# Mutations in a nanobody designed against a Caudoviricetes HTH DNA binding protein

The target was an HTH DNA binding protein from Caudoviricetes, or possibly one domain of it.

Target sequence: MKEQLAECIRQWMLDNEMTQAEAAVFLETRQPRVNLIVNKKLDTISLGALVSYVELLGFKVKMEITQ

Starting nanobody (VHH), numbered sequentially like the target: EVQLVESGGGLVQTGDSLRLSCAASGSTSGIDWTAWFRQAPGKQRELVARVYSSGGLRYADFAKVRFTISRDTAKQTVYLQMSSLRPEDTAVYYCAVQANRWAYWGQGTQVTVSS

All structures and binding effects described here, however plausible, were computed rather than measured.

## Trial 1: Gly56→Glu and Asn100→Arg

The binder's Gly56, in CDR2, had no persistent target contact, and its Asn100, in CDR3, only grazed target Leu57 and Gly58. The predicted outcome of Gly56→Glu with Asn100→Arg for engagement of the target was essentially no change.

Glu56 found no steady partner, and Arg100 grazed the same residues, suggesting that both new charges lay at the margins of the interface. The starting design remained the running best.

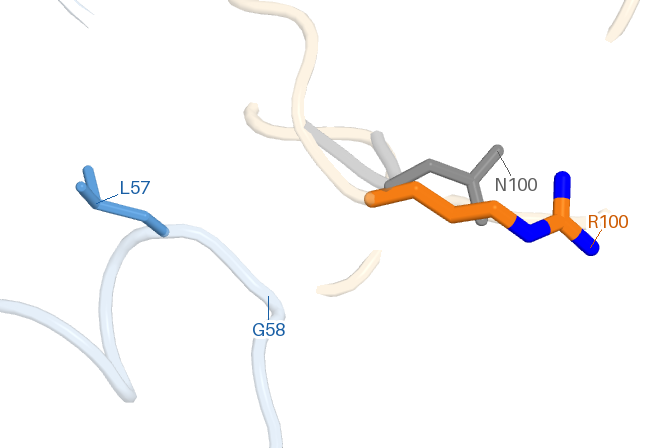
Asn100→Arg beside target Leu57 and Gly58, with the old side chain in gray, the new one in orange and target residues in blue. Each close-up shows one of several predicted models, with close polar atoms joined by dashes; the text follows the consensus of the predictions, so the two can differ.

## Trial 2: Trp102→Val and Ala103→Pro

In CDR3, Trp102 rested against target Asp15, while Ala103 touched target Phe26 and hydrogen-bonded through its backbone to target Asn16. Together, Trp102→Val and Ala103→Pro strengthened the predicted interaction, and both were carried forward.

Val102 only brushed target Asn16. Pro103 lacked the backbone bond but nestled against target Trp12, Asn16, Met18 and Phe26. Binder Gln44 gained a hydrogen bond to the backbone of target Thr29, and binder Arg50 and Tyr52 replaced Trp33 in bonding to that of target Leu56, although Arg50 and binder Gln98 lost some packing. The proline ring plausibly suited this largely nonpolar patch, but neither mutation was tested alone.

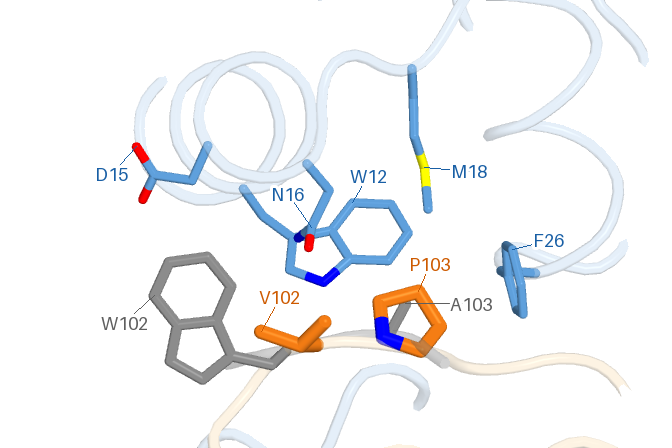
Ala103→Pro and Trp102→Val with target Trp12, Asp15, Asn16, Met18 and Phe26.

## Trial 3: Tyr52→Ser and Gln98→Leu

Tyr52 in CDR2 lay against target Leu56 and bonded to its backbone, while Gln98 in CDR3 hydrogen-bonded to the target's Trp12 and Leu57 backbone. For predicted binding, Tyr52→Ser with Gln98→Leu was highly detrimental, and the pair was dropped.

The variant could not be placed reliably on the target. Serine lacks tyrosine's reach and leucine's side chain cannot hydrogen-bond, so either mutation could have contributed.

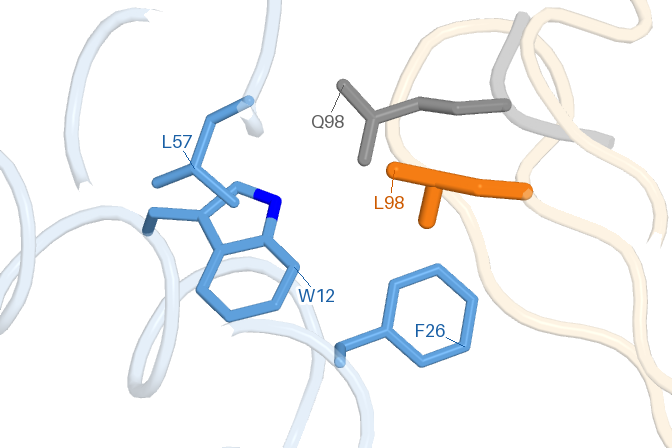
Gln98→Leu with target Trp12, Phe26 and Leu57.

## Trial 4: Trp33→Asp

Trp33 in CDR1 packed against target Phe26. Trp33→Asp gave a far worse predicted binder than the running best, so tryptophan was kept.

No dependable binding geometry emerged. A small, charged side chain was probably a poor substitute for a broad aromatic ring against this hydrophobic surface.

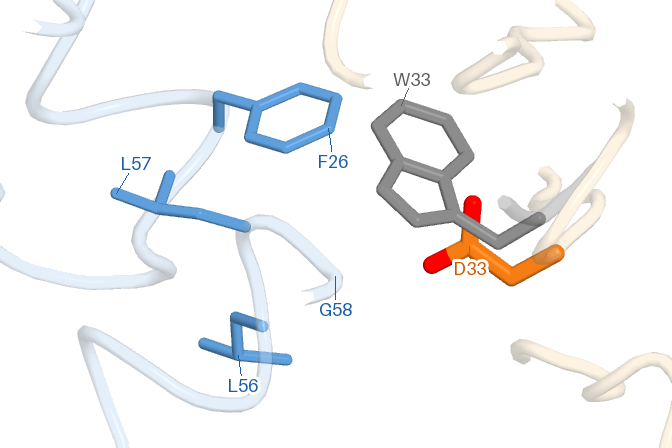
Trp33→Asp with target Phe26, Leu56, Leu57 and Gly58.

## Trial 5: Gln98→Ser and Pro103→Met

Binder Gln98 bonded to the target's Trp12 and Leu57 backbone, and binder Pro103 sat against target Trp12, Asn16, Met18 and Phe26. The form carrying Gln98→Ser and Pro103→Met was predicted to grip the target much less tightly and was set aside.

Its placement was too uncertain to assign contacts. Shortening one CDR3 side chain while removing a nearby rigid ring may have altered the loop, but this trial could not separate the effects.

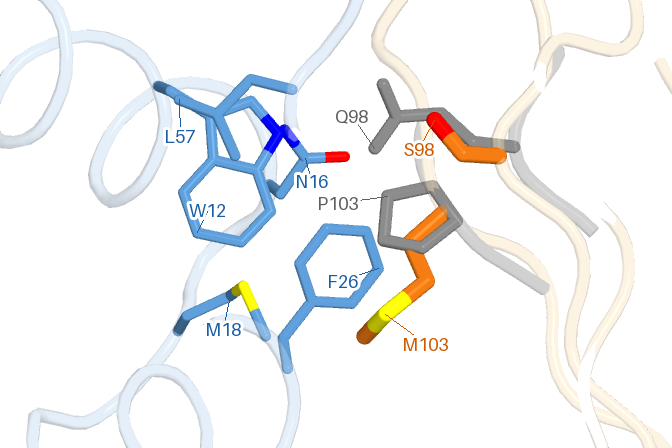
Pro103→Met and Gln98→Ser with target Trp12, Asn16, Met18, Phe26 and Leu57.

## Trial 6: Arg101→Leu

Arg101 in CDR3 hydrogen-bonded through its backbone to target Trp12 and Asn16 and leaned on target Phe59. Incorporating Arg101→Leu boosted computed affinity, and the variant became the running best.

Leu101 kept the same contacts, so these alone did not explain the gain. The backbone bonds did not require arginine, and leucine may have offered the phenylalanine ring a nonpolar partner without the cost of partly burying a charge.

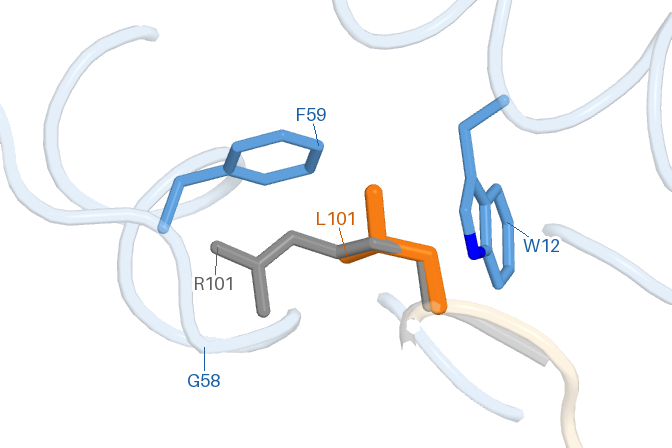
Arg101→Leu with target Trp12, Gly58 and Phe59.

## Trial 7: Ser53→Asp

Ser53 in CDR2 made no lasting contact with the target. The modelled outcome of Ser53→Asp was no appreciable change in binding, and the running best stood.

Asp53 likewise stayed clear of the target, presumably leaving its charge in solvent.

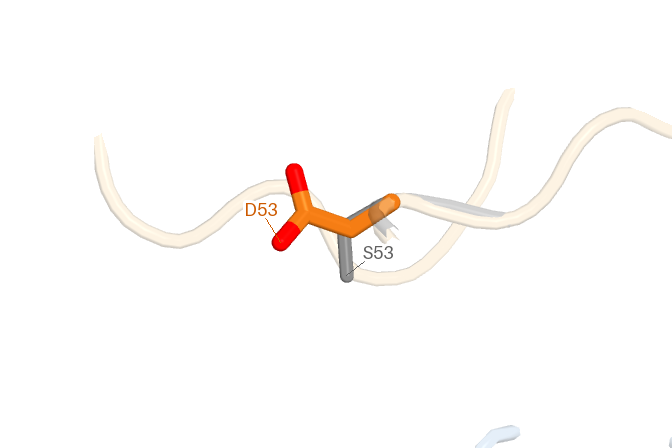
Ser53→Asp, with no target residue near enough to be drawn.

## Trial 8: Arg50→His

Arg50 in CDR2 formed a salt bridge with target Glu28 and hydrogen-bonded to the target backbone at Phe26 and Leu56. Arg50→His greatly weakened the predicted interaction and was not kept.

The complex had no well-defined arrangement. Histidine is shorter, less flexible and usually uncharged, and may have been unable to reach arginine's partners.

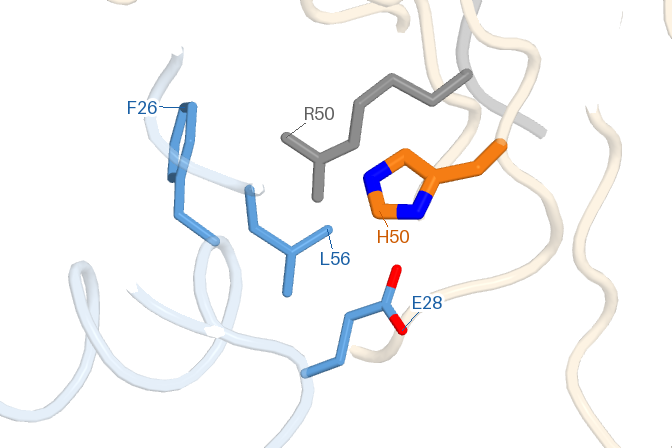
Arg50→His with target Phe26, Glu28 and Leu56.

## Trial 9: Arg50→Lys and Ser53→Asp

Binder Arg50 engaged the target's Glu28 and the backbone of its Phe26 and Leu56, whereas binder Ser53 had no steady partner. For predicted binding, Arg50→Lys with Ser53→Asp was beneficial, and both entered the running best.

Lys50 retained only the bond to target Leu56, Asp53 remained unengaged, and binder Tyr52 lost its packing and hydrogen bond with target Leu56. These thinner contacts did not account for the improvement. Because Ser53→Asp alone had been neutral, lysine was the likelier cause, perhaps offering the length and charge that histidine lacked in a smaller head group than arginine's.

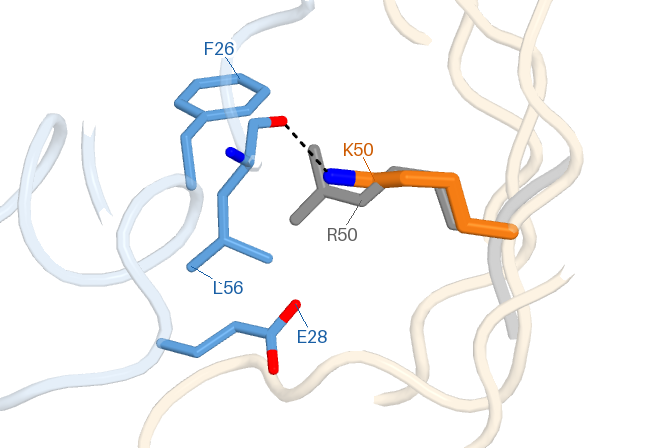
Arg50→Lys with target Phe26, Glu28 and Leu56.

## Trial 10: Asp32→Ser

Asp32 in CDR1 had no consistent contact with the target. Asp32→Ser yielded a much poorer predicted binder, and aspartate was retained.

Ser32 lightly touched target Gly58, binder Trp33 gained a bond to the backbone of target Leu56, and binder Lys50 gained a salt bridge with target Glu28. The contacts therefore left the loss unexplained. Aspartate may have mattered indirectly, through loop shape or charge balance.

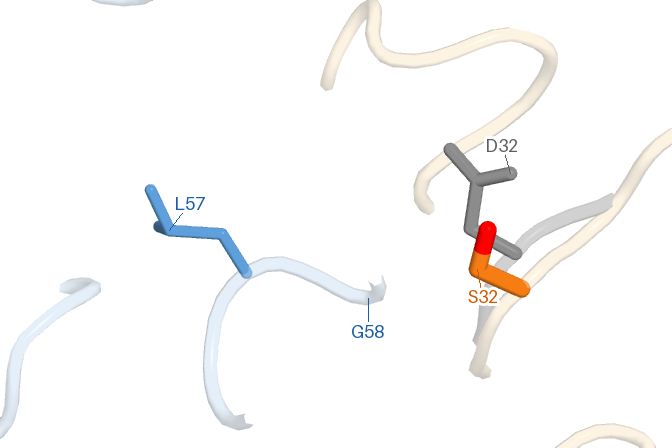
Asp32→Ser with target Leu57 and Gly58.

## Trial 11: Arg58→Ile

Arg58 in CDR2 lay across target Glu28 and Leu56, forming a salt bridge with the glutamate. The Arg58→Ile form was expected to hold the target far less tightly and was discarded.

Ile58 made only glancing contact with target Leu56. The short, branched side chain apparently gave up both the charge pairing and the packing supplied by arginine's length.

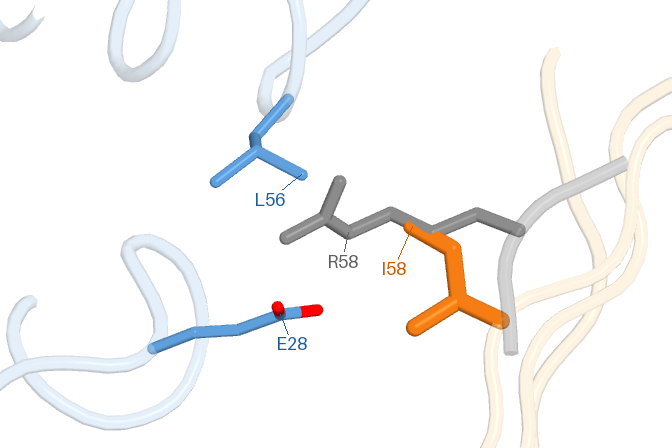
Arg58→Ile with target Glu28 and Leu56.

## Trial 12: Arg58→Gln

The same binder arginine, paired with target Glu28 and resting on target Leu56, was changed to a neutral polar residue. Incorporating Arg58→Gln sharply reduced predicted affinity, so arginine stayed.

Gln58 hydrogen-bonded to target Glu28 but lost the salt bridge and packing. Taken with the isoleucine result, this suggested that polarity alone was insufficient and that the position needed positive charge, long reach or both.

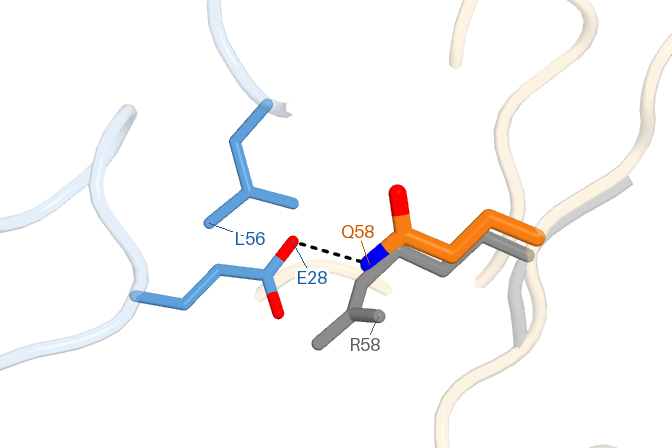
Arg58→Gln with target Glu28 and Leu56.

## Trial 13: Leu101→Glu

Binder Leu101 touched target Phe59, with its backbone bonded to target Trp12 and Asn16. The computed outcome of Leu101→Glu for engagement of the target was a large loss, and leucine was kept.

No trustworthy bound structure was obtained. Leucine had now outperformed residues of either charge, consistent with a nonpolar setting. Arginine could at least pack with its long aliphatic stem, whereas glutamate would probably hold its charge closer to the aromatic ring.

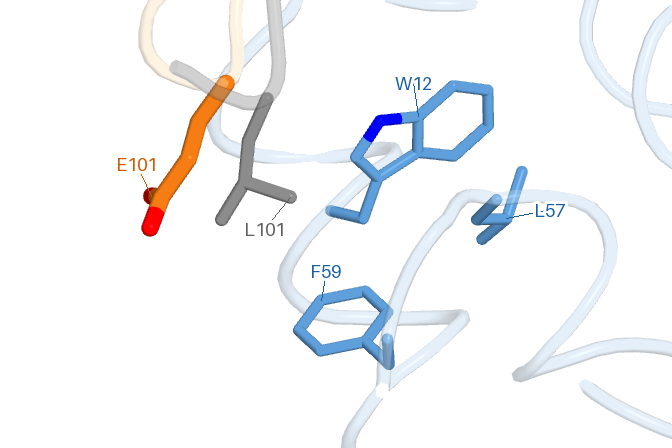
Leu101→Glu laid onto the earlier design's pose, with target Trp12, Leu57 and Phe59.

## Trial 14: Pro103→Met

In the running best, Pro103 contacted target Met18 and Phe26. Pro103→Met substantially weakened the modelled interaction and was not adopted.

Met103 touched target Trp12, Asn16, Met18 and Phe26 and bonded through its backbone to Asn16, while binder Tyr52 regained its bond to target Leu56. In the binder's framework, however, Phe37 and Arg45 parted from target Val25, and Gln44 lost its bond to target Thr29. The larger residue may have shifted the nanobody, gaining local contacts at the expense of distant ones.

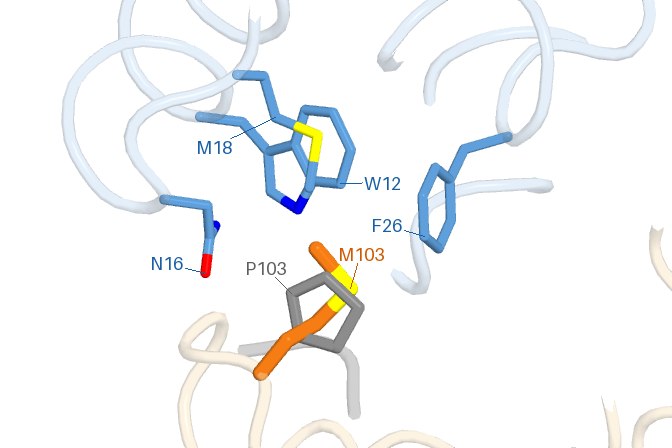
Pro103→Met with target Trp12, Asn16, Met18 and Phe26.

## Trial 15: Gln98→Ser

Gln98 in CDR3 still hydrogen-bonded to the target's Trp12 and Leu57 backbone. For predicted binding, Gln98→Ser was beneficial, and it joined the running best.

Ser98 gave up those bonds and merely skimmed target Leu57. However, binder Trp33 gained a bond to the backbone of target Leu56, and binder Leu101 gained packing against target Gly58. A small residue may have let its neighbors settle closer, which the leucine of trial 3 would be unlikely to allow. With trial 14, this pointed to methionine as the main liability in trial 5, although the surrounding sequence had since changed.

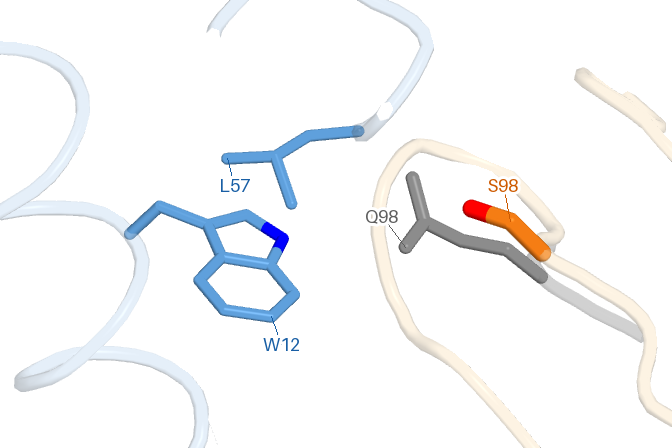
Gln98→Ser with target Trp12 and Leu57.

## Trial 16: Pro103→Ile

Binder Pro103 now rested against target Trp12, Met18 and Phe26. Pro103→Ile made a worse predicted binder, and proline remained.

Ile103 touched target Trp12 and Phe26 and bonded through its backbone to target Asn16, but no longer packed against Met18. Binder framework residues Gln44, Arg45 and Leu47 lost their contacts with target Thr29, Val25 and Glu28, respectively. As with methionine, the restored backbone bond seemed not to compensate for losing proline's compact, constrained shape.

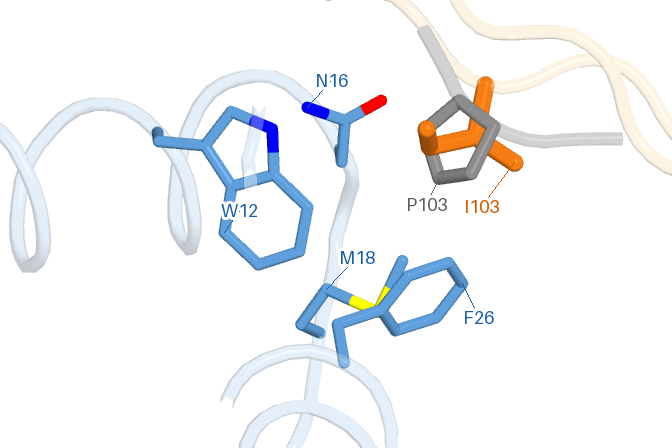
Pro103→Ile with target Trp12, Asn16, Met18 and Phe26.

## Trial 17: Asp32→Gly and Arg58→Tyr

Binder Asp32 now grazed target Gly58, while binder Arg58 lay against target Glu28 and Leu56 with its salt bridge intact. The form carrying Asp32→Gly and Arg58→Tyr was predicted to grip far less tightly, leaving the running best unchanged.

Its position on the target was unresolved. Tyrosine could not supply the positive charge, and glycine may have loosened CDR1. Both positions had been sensitive to single mutations, so the loss could not be assigned to either.

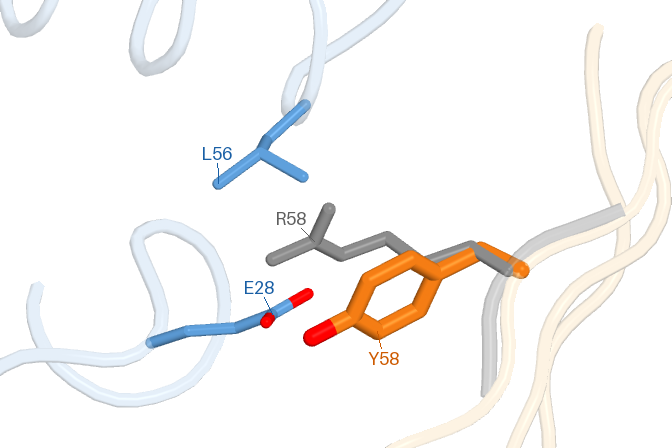
Arg58→Tyr laid onto the earlier design's pose, with target Glu28 and Leu56.

## Final design and predicted preferences

The best design overall came from trial 15 and carried Arg50→Lys, Ser53→Asp, Gln98→Ser, Arg101→Leu, Trp102→Val and Ala103→Pro. It was predicted to bind far better than the starting nanobody, with a confidently modelled interface.

Final sequence: EVQLVESGGGLVQTGDSLRLSCAASGSTSGIDWTAWFRQAPGKQRELVAKVYDSGGLRYADFAKVRFTISRDTAKQTVYLQMSSLRPEDTAVYYCAVSANLVPYWGQGTQVTVSS

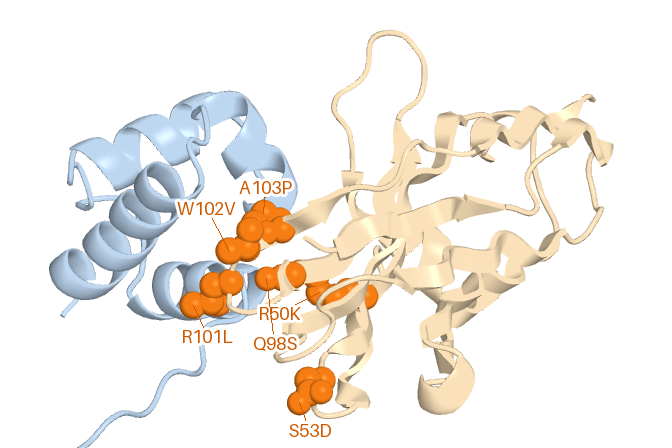
The whole final complex, with the target in pale blue, the binder in pale orange and side chains that differ from the start as orange spheres.

The predictions favored nonpolar coverage of the target's hydrophobic residues. Binder Trp33, Pro103 and Trp105 met target Phe26, with the compact proline also touching target Trp12 and Met18. Binder Leu101 covered target Gly58 and Phe59 while its backbone bonded to target Trp12 and Asn16. In the binder's framework, which was not varied, Phe37, Arg45 and Trp105 lay against target Val25, Leu47 met target Glu28, and Gln44 bonded to the backbone of target Thr29.

Around this core, the predictions favored long, positive binder side chains: Arg58 to pair with target Glu28, and Lys50 to reach the backbone of target Leu56. They also preferred a small serine at binder position 98, with binder Trp33 bonding to the target backbone at Leu56 and Leu57. In the binder, they argued against acidic residues at 33 or 101, histidine at 50, neutral replacements at 58, bulkier residues at 103, and replacing Asp32 despite its scant contact with the target.